User: The target is a helix-turn-helix transcriptional regulator from Comamonadaceae, and the binder is an antibody Fv, with residues numbered sequentially along each chain.
Target sequence: MTRERKSRSEAEAIGFHLQQARKACGYTLEDVQNRTGVNVGQLSRFEAGQFTFITDNLQKFMNLLQESNVPVERHPQLVQRFAALLDRSPQHKVAATALIAALECLQ
Starting design: VH: EVQLVESGGGLVQPGGSLRLSCAASGFTFNYYPMNWVRQAPGKGLEWVSYITRNGASIYYADSVKGRFTISRDNAKNSLYLQMNSLRAEDTAVYYCARGEFLYIGFSWTYLFTYWGQGTLVTVSS VL: DIVMTQSPLSLPVTPGEPASISCRSSQSLLLSNGYNYLDWYLQKPGQSPQLLIYLASTRFSGVPDRFSGSGSGTDFTLKISRVEAEDVGVYYCMQSFRGYTFGQGTRLEIK

Co-folded model of the target and the binder:
């Protein structure tokens, strides 16, 4: 498999994003090493943008951080209104759940 | 509804101290990193400080490093900024802002998804 | 450091007409994942900033579809297809490619 070469600018940007994402999870580099098996020195170099390819070890780092991050909330007003219905009573929860199931049947 | 409400702003003399608070509601507070962003009168936005969702990592803009301390209390859904050794250039409206990382093909972006109303800090003699 | 430059700095518009705001970065914000690390915020008078557009063209939750973002690399545009009175305020672009940098702002006003 031919790996896509990363420019210095891209590697530095990816490294910055990795560091920010790791810190957002509250992980030290040692925490990442313990979870992935990737050496802390190599992880530090990845965060500094010192790579040319997305290697298997870099991919392990990326995968861990992807699994650990909270997604962006979409449609917050609608989601909040729906959550309020779920909490209003057991009958509202049952009805709201049924509504979602019905909507999921649409093409 | 997502709500962030800042408090604790006011008038303070140079060299003084002030503690800002931000009360969060309408979302799971400990899922999100939090920020302080400020806006001097008639100026644009300046990021000030960042704290991870569990409080384990903290970052500051160079202009405030060593003088400001960010903290959070996840049990109380609250974010704080302790400001010491205040200077005239710290005069600004201070906003707390909810952060969020979005994974997008082998990388991330960081968004300031919701902001509080702001609290004014005025540092003058 | 990446410098963000907006134009115009002041934009008077007639209600019902389109508006266009430009943002230029000193370096490319395009990563090889196909995304541009450029976001748009609106600060209405007397209010805090709110996120409008992220990754150059994606509308944030609750943002009306009259707002659209476009551009790539170093040149980005925010368009409002039909300006309403509630759209007045200062519009900021922000890069998140490396660090976080706001543009200086564009004040949109009703003529």
């Amino acid at each position: 498999m031919t790996r896509e070469r990363k420019s210095r600018s891209e590697a530095e940007a990816i490294g910055f994003h990795l560091q920010q994402a790791r810190k957002a999870c509250g992980y030290t580099l040692e925490d990442v090493q313990n979870r992935t098996g990737v050496n802390v020195g190599q992880l530090s170099r990845f965060e500094a943008g010192q790579f040319t390819f997305i290697t298997d070890n870099l991919q392990k780092f990326m995968n861990l951080l992807q699994e650990s991050n909270v997604p962006v909330e979409r449609h917050p007003q609608l989601v909040q209104r729906f959550a309020a219905l779920l909490d209003r009573s057991p009958q509202h929860k049952v009805a709201a759940t049924a509504l979602i199931a019905a909507l999921e049947c649409l093409q | 509804e997502v709500q962030l409400v800042e408090s604790g702003g006011g008038l303070v003399q140079p060299g003084g101290s002030l503690r800002l608070s931000c009360a969060a509601s309408g979302f799971t507070f400990n899922y999100y990193p939090m920020n302080w962003v400020r806006q001097a009168p008639g100026k644009g936005l300046e990021w000030v400080s960042y704290i991870t969702r569990n409080g384990a990592s903290i970052y500051y803009a160079d202009s405030v490093k060593g003088r400001f301390t960010i903290s959070r209390d996840n049990a109380k859904n609250s974010l704080y900024l302790q400001m010491n050794s205040l200077r005239a250039e710290d005069t600004a409206v201070y906003y707390c802002a909810r952060g969020e990382f979005l994974y997008i093909g082998f990388s991330w972006t960081y968004l300031f998804t919701y902001w509080g109303q702001g609290t004014l800090v005025t540092v003058s003699s | 450091d990446i410098v963000m430059t907006q134009s115009p700095l002041s934009l008077p518009v007639t209600p019902g007409e389109p508006a266009s705001i430009s943002c230029r970065s000193s370096q490319s914000l395009l990563l090889s994942n196909g995304y541009n690390y450029l976001d748009w915020y609106l600060q209405k008078p007397g209010q805090s900033p709110q996120l409008l557009i992220y990754l150059a063209s994606t509308r944030f939750s609750g943002v009306p579809d009259r707002f659209s973002g476009s551009g790539s690399g170093t040149d980005f545009t925010l368009k409002i297809s039909r300006v309403e009175a509630e759209d007045v305020g200062v519009y900021y672009c922000m890069q998140s490619f490396r660090g976080y940098t706001f543009g200086q702002g564009t004040r949109l006003e009703i003529k």
The structures here are computed models, and whether each change helps, hurts or does nothing to binding is also a computational judgement, not a measurement. For the first round, a basic question: what does heavy-chain P33M with light-chain G99N do to affinity for the target?

Advisor: It raises it, by prediction, so both mutations enter the working design. Position 33 is in CDR-H1, where the proline has no steady contact with the target. The methionine packs against the target's A24, probably because its longer, greasy side chain can reach that small residue. Light-chain position 99, in CDR-L3, only grazes the target's F16 before and after. Heavy-chain Y50 also gains a hydrogen bond to the target's Q20. The two mutations arrive together, so neither can claim the gain alone.

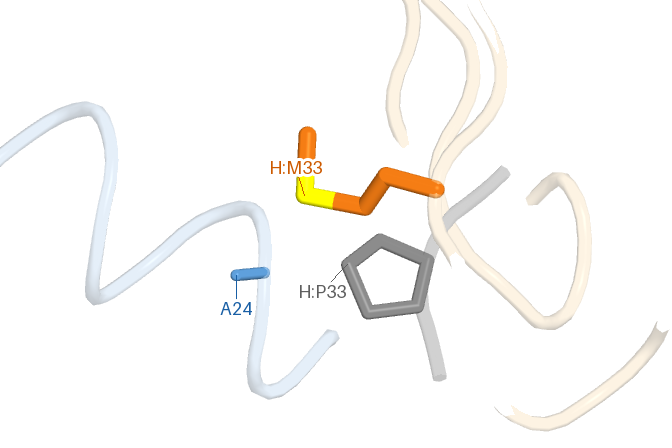
Close-up of heavy-chain P33M, with the old side chain in gray, the new one in orange and the target's A24 in blue. Here and below, any dashes link polar atoms that lie close in one sampled model; the text counts only contacts that most of the models share.

User: Next, heavy-chain I58T with light-chain L31F. Is that variant a weaker or stronger partner for the target?

Advisor: Much weaker, the predictions say, and the working design stays as it was. Light-chain L31, in CDR-L1, packs on the target's E10 and I14. Heavy-chain I58, in CDR-H2, has no steady contact to lose. With both changed, the model no longer settles on a reliable way of docking, so there are no new contacts to interpret. A bulkier phenylalanine may fit poorly where leucine sat, but this pair can't separate that from the effect of I58T.

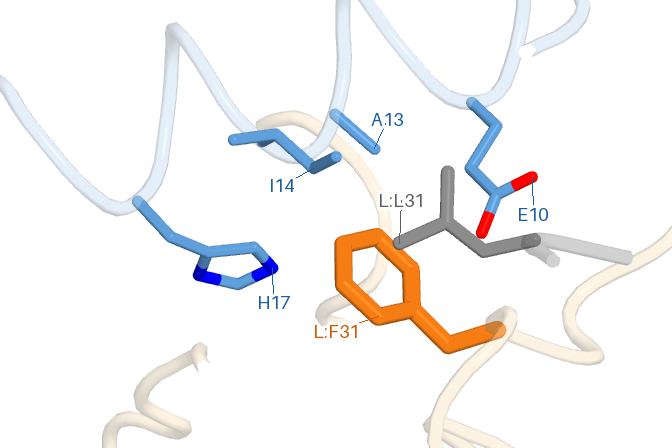
Close-up of light-chain L31F, with the target's E10, A13, I14 and H17.

User: Heavy-chain Y50T and light-chain S96R: gain, loss or no change?

Advisor: A large loss, as modelled, so neither is kept. Y50, in CDR-H2, packs on the target's Q20 and hydrogen-bonds to it. Threonine is much smaller and has no ring, so it probably can't replace that contact. Light-chain S96, in CDR-L3, offers a hydrogen bond from its backbone to the target's H17, and arginine puts a large, charged side chain there. Either change could be the culprit, and the variant's docking is too uncertain to tell which.

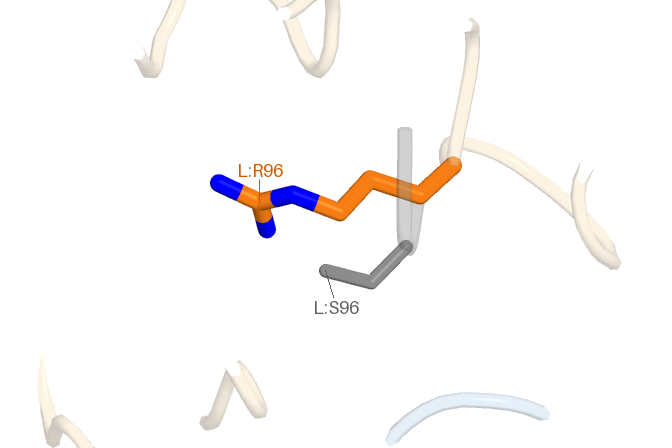
Close-up of light-chain S96R, with no target residue near enough to be drawn.

User: Is heavy-chain S107V with light-chain F97Y an upgrade?

Advisor: No, a downgrade by prediction, and the working design is unchanged. S107, in CDR-H3, hydrogen-bonds to the target's H17. Valine's side chain is purely hydrocarbon and can't make such a bond, which may explain the drop. Light-chain F97, in CDR-L3, packs on the target's A13, while its backbone hydrogen-bonds to H17. Tyrosine adds a hydroxyl to that ring. How much each mutation contributes is open, as the variant has no dependable docked model.

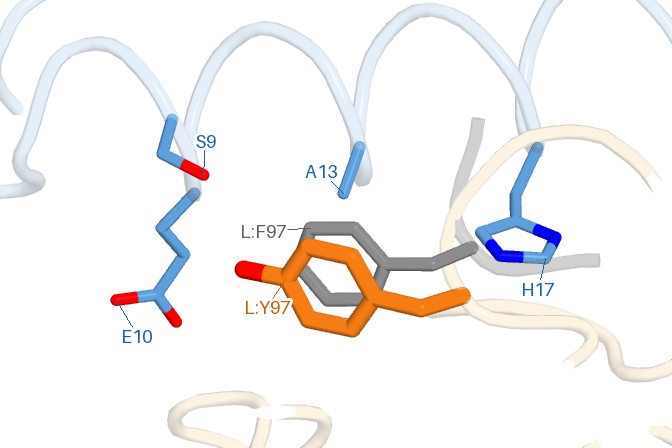
Close-up of light-chain F97Y, with the target's S9, E10, A13 and H17.

User: Then take position 107 alone. What would you expect heavy-chain S107G to do to the strength of binding, if anything?

Advisor: Probably weaken it, and by a lot, so serine stays. Glycine has no side chain, so the hydrogen bond from S107 to the target's H17 has nothing to replace it. This time no second mutation shares the blame. Valine and glycine differ in size but both lack serine's hydroxyl, which suggests the polar group matters here.

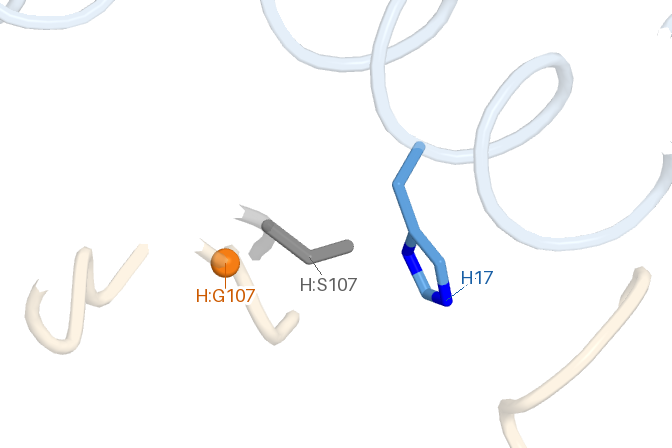
Close-up of heavy-chain S107G beside the target's H17.

User: Suppose heavy-chain R53L were introduced into the binder. What would happen to its binding?

Advisor: It would probably weaken severely, and the mutation is dropped. R53 is in CDR-H2. Its side chain hydrogen-bonds to the backbone of the target's A24 and packs on V70. Leucine could still offer greasy contact, but it has neither the charge nor the hydrogen-bonding groups of arginine. That loss is the likeliest reason the modelled complex stops being trustworthy.

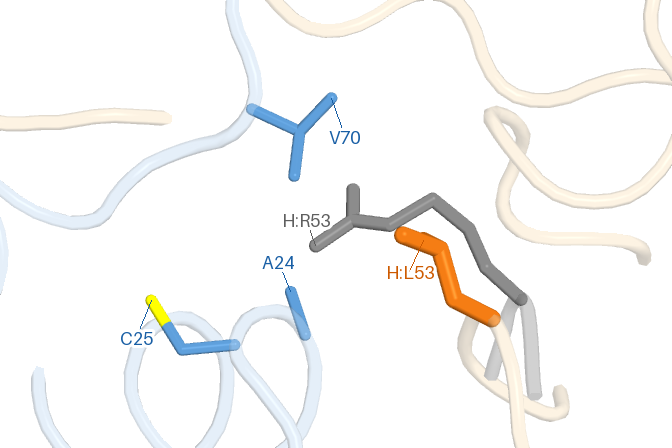
Close-up of heavy-chain R53L, laid onto the earlier design's pose, with the target's A24, C25 and V70.

User: What does heavy-chain F101L do to affinity for the target?

Advisor: It's predicted to raise it, and L101 joins the working design. The position is in CDR-H3. Phenylalanine packs on the target's Q20, A21 and A24, whereas leucine keeps only the A21 contact. On that count the change ought to hurt, so the contacts don't explain the improvement. All they show is that an aromatic ring isn't required here and that a smaller greasy side chain is acceptable.

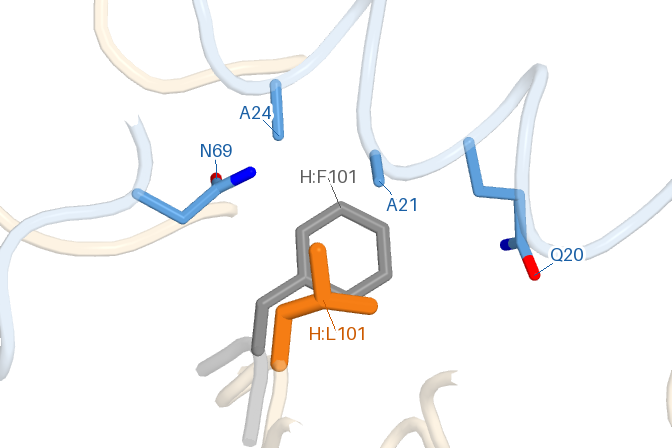
Close-up of heavy-chain F101L, with the target's Q20, A21, A24 and N69.

User: Now heavy-chain Y110L, further along the same loop. Is the variant a weaker or stronger partner?

Advisor: Weaker, it appears from the predictions, so Y110 remains. The contacts say little about why: the tyrosine has no steady hold on the target in this model, and the leucine merely brushes the target's Q20. Leucine does lack tyrosine's ring and hydroxyl, but nothing here shows what either was doing.

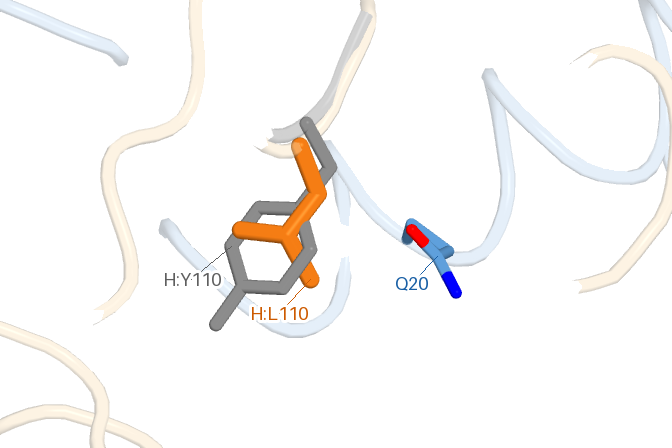
Close-up of heavy-chain Y110L near the target's Q20.

User: Gain, loss or no change from heavy-chain T52N with heavy-chain S57K?

Advisor: A heavy loss, according to the model, and both are discarded. T52 and S57 are in CDR-H2, and both pack on the target's K23. Putting a lysine at 57 brings a second positive charge towards that one, and repulsion between them is a plausible cause. Asparagine at 52 changed in the same round, though, and the variant can't be docked with any certainty, so the blame can't be assigned.

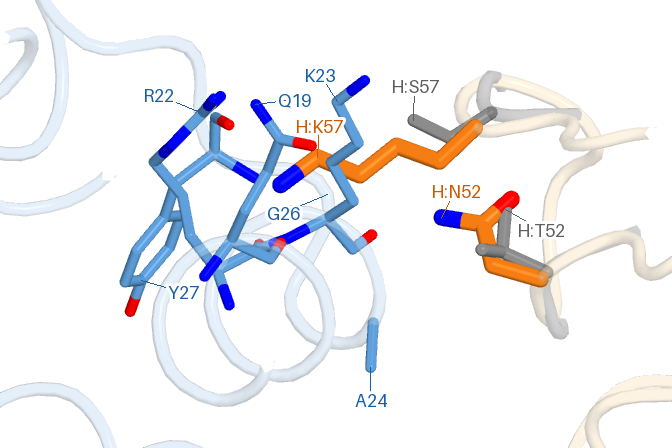
Close-up of heavy-chain T52N and S57K, laid onto the earlier design's pose, with the target's Q19, R22, K23, A24, G26 and Y27.

User: Light-chain F97Y came up earlier alongside S107V. Is it an upgrade by itself?

Advisor: No, more of a sidegrade: predicted binding is about the same, and phenylalanine is retained. Tyrosine still packs on the target's A13, and the backbone hydrogen bond to H17 survives, since it doesn't depend on the side chain. Only the packing on S9 goes. Both residues offer an aromatic ring, which is probably why they're interchangeable. It also makes S107V the likelier source of the earlier drop, although the working design has changed since then.

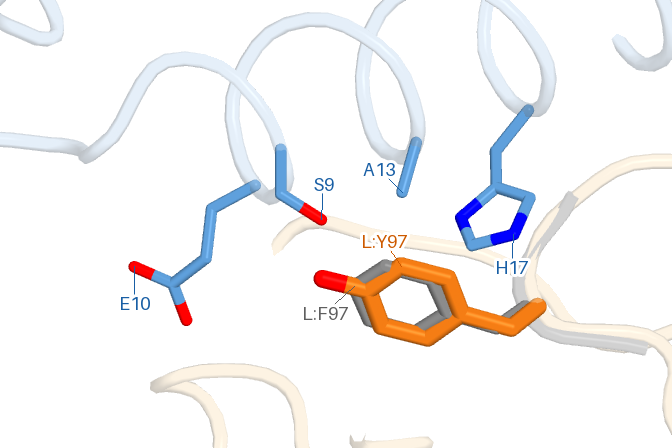
Close-up of light-chain F97Y alone, with the target's S9, E10, A13 and H17.

User: What would you expect heavy-chain W108T to do to the strength of binding?

Advisor: Probably weaken it drastically, so the tryptophan stays. W108, in CDR-H3, packs on the target's H17, L18, A21, M62, L65 and Q66, and its backbone hydrogen-bonds to H17. Threonine is far too small to cover that mostly greasy surface, which is likely why the model can no longer place the binder convincingly.

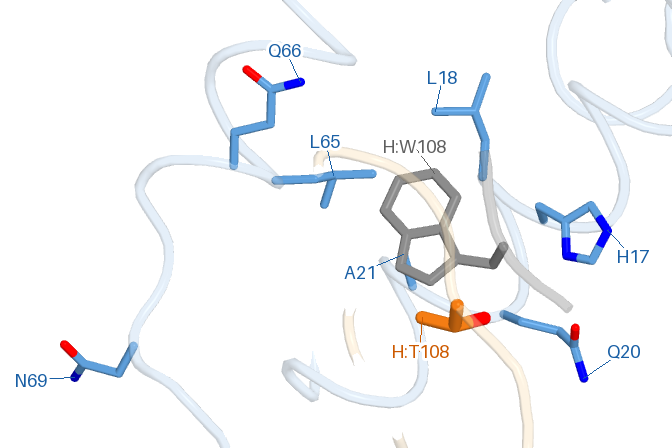
Close-up of heavy-chain W108T, with the target's H17, L18, Q20, A21, L65, Q66 and N69.

User: Suppose a smaller ring were used instead: heavy-chain W108F, together with light-chain F97Y. What would happen to binding?

Advisor: It would be expected to weaken, and the working design stands. F108 still packs on the target's H17, A21, L65 and Q66, but loses L18 and M62 as well as the backbone hydrogen bond to H17. Since F97Y alone made little difference, W108F is the probable cause, with phenylalanine's smaller surface a reasonable explanation.

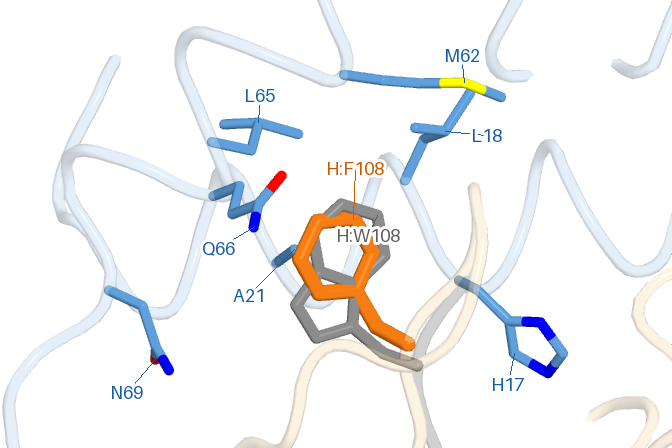
Close-up of heavy-chain W108F, with the target's H17, L18, A21, M62, L65, Q66 and N69.

User: Back to CDR-H2. What does heavy-chain R53W do to affinity?

Advisor: It's predicted to reduce it sharply, and R53 is kept. The arginine's side chain is hydrogen-bonded to the backbone of the target's A24. Tryptophan is large, but it is uncharged and has less capacity for hydrogen bonding, and no credible docking emerges for it. Leucine failed here too, so size alone doesn't seem to make up for losing arginine's polar, charged end.

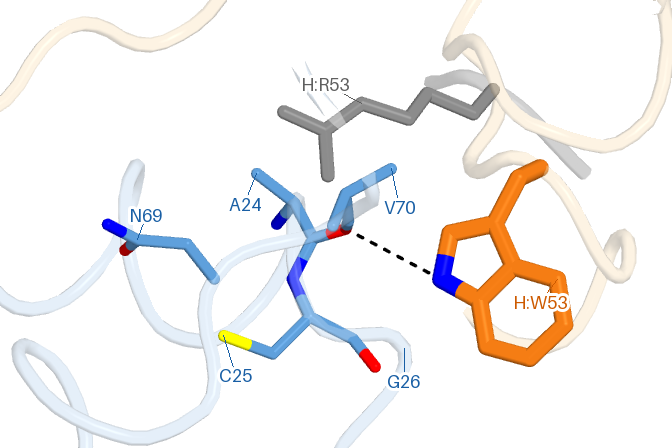
Close-up of heavy-chain R53W, with the target's A24, C25, G26, N69 and V70.

User: And heavy-chain W108Y: is that a weaker or stronger partner for the target?

Advisor: Far weaker, by the model's estimate, so it isn't adopted. Tyrosine has a ring, but a smaller one than tryptophan's, and it carries a polar hydroxyl into surroundings that include the target's L18, A21, M62 and L65. The model gives no reliable view of what Y108 would touch. Threonine, phenylalanine and tyrosine all offer less greasy surface than tryptophan, which is the simplest reading of the three results.

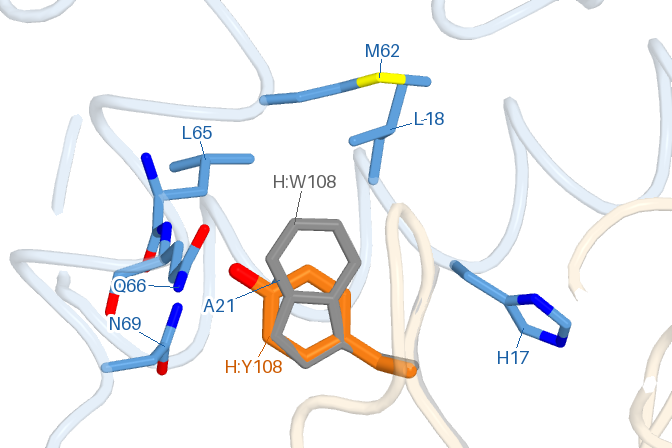
Close-up of heavy-chain W108Y, with the target's H17, L18, A21, M62, L65, Q66 and N69.

User: Gain, loss or no change from light-chain S96N?

Advisor: A gain, as predicted, and N96 goes into the working design. The contacts don't show why: both serine and asparagine only skim the target's H17. Asparagine is polar and uncharged like serine, and modest in size, so it's a much milder change than the arginine tried here earlier alongside Y50T.

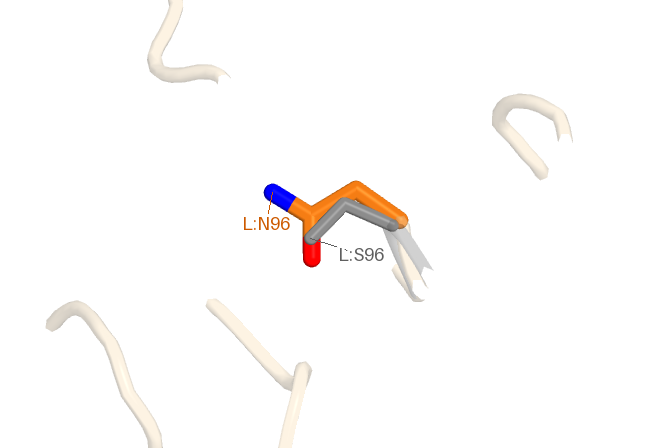
Close-up of light-chain S96N, with the old binder laid onto the new pose and no target residue near enough to be drawn.

User: Is heavy-chain T52S with heavy-chain I58T an upgrade?

Advisor: Yes, a predicted upgrade, and both are carried forward. S52 packs on the target's A24, where T52 packed on K23. At 58, isoleucine only skimmed K23, while threonine's backbone hydrogen-bonds to it. Nearby, Y50 now packs on K23, and R53's side chain bonds to the backbone of S68 instead of A24, which R53 now meets backbone to backbone. There are losses too, including W108's backbone hydrogen bond to H17. The better-connected CDR-H2 may account for the gain, but the two mutations can't be ranked. I58T also appeared in the failed pair with L31F, which now points suspicion at L31F.

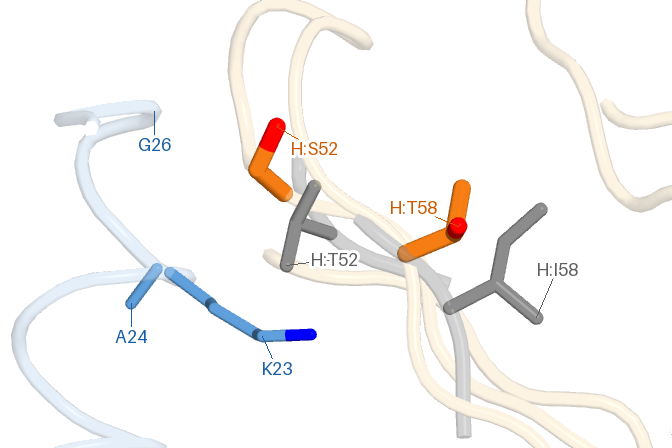
Close-up of heavy-chain T52S and I58T, with the target's K23, A24 and G26.

User: What would you expect heavy-chain Y110V to do to the strength of binding?

Advisor: Probably weaken it greatly, so Y110 stays. In the current model the tyrosine packs on the target's Q20, and valine hardly reaches it. Contacts elsewhere go as well: M33 loses A24, and L101 loses Q20 and A24. Valine, like leucine before it, is smaller than tyrosine and has no ring, which probably leaves this part of the interface less well filled.

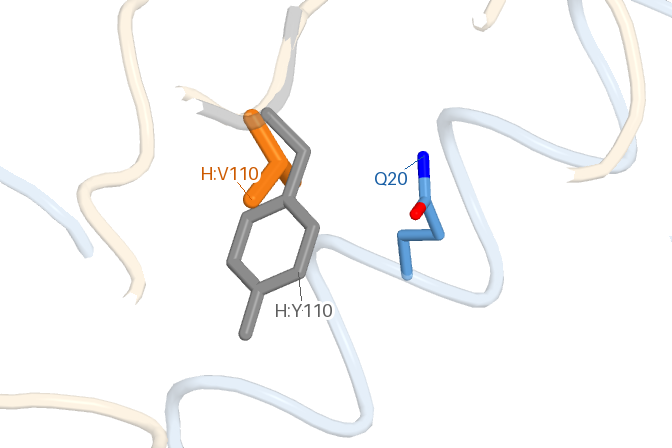
Close-up of heavy-chain Y110V near the target's Q20.

User: Which design comes out best, then?

Advisor: The one carrying heavy-chain P33M/T52S/I58T/F101L and light-chain S96N/G99N. It's predicted to bind far better than the starting design, and its modelled interface is a confident one.
Final design: VH: EVQLVESGGGLVQPGGSLRLSCAASGFTFNYYMMNWVRQAPGKGLEWVSYISRNGASTYYADSVKGRFTISRDNAKNSLYLQMNSLRAEDTAVYYCARGELLYIGFSWTYLFTYWGQGTLVTVSS VL: DIVMTQSPLSLPVTPGEPASISCRSSQSLLLSNGYNYLDWYLQKPGQSPQLLIYLASTRFSGVPDRFSGSGSGTDFTLKISRVEAEDVGVYYCMQNFRNYTFGQGTRLEIK

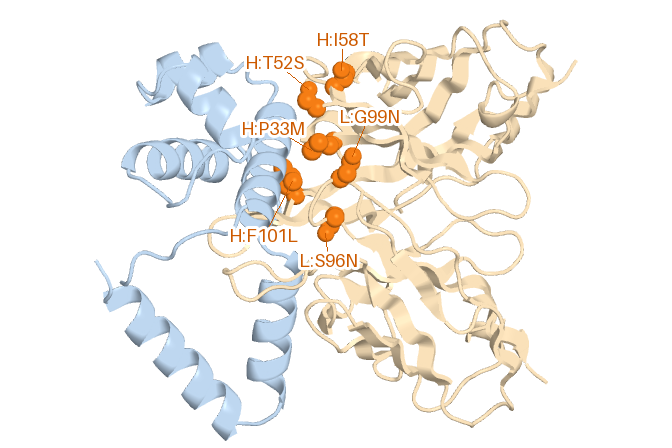
The whole final complex, with the target in pale blue, the binder in pale orange and the side chains that differ from the start as orange spheres.

User: So what does this target want from a binder?

Advisor: The predictions favor a large, greasy anchor first. Heavy-chain W108 covers the target's H17, L18, A21, M62, L65 and Q66, and every smaller replacement does worse, though phenylalanine was only tried alongside F97Y. Next to it, S107 should keep a side chain that can hydrogen-bond to H17: glycine alone is strongly disfavored, and valine also fails, in a pair.

Heavy-chain position 53 wants arginine, whose side chain bonds to the target's backbone around A24 and S68. Neither leucine nor tryptophan can stand in for it. Position 110 wants tyrosine over leucine or valine, while 101 does better with leucine than phenylalanine, for reasons the contacts leave unclear.

Around the target's K23 and A24, small polar residues at 52 and 58 look favorable as a pair, and methionine at 33 adds contact with A24. Adding positive charge near K23 looks risky, though S57K was only tried with T52N.

On the light chain, position 97 needs an aromatic ring, or at least accepts phenylalanine and tyrosine equally. Asparagine suits 96. It's prudent to leave L31 alone, and to avoid arginine at 96 and threonine at heavy-chain 50, but those warnings come from paired mutations and remain tentative.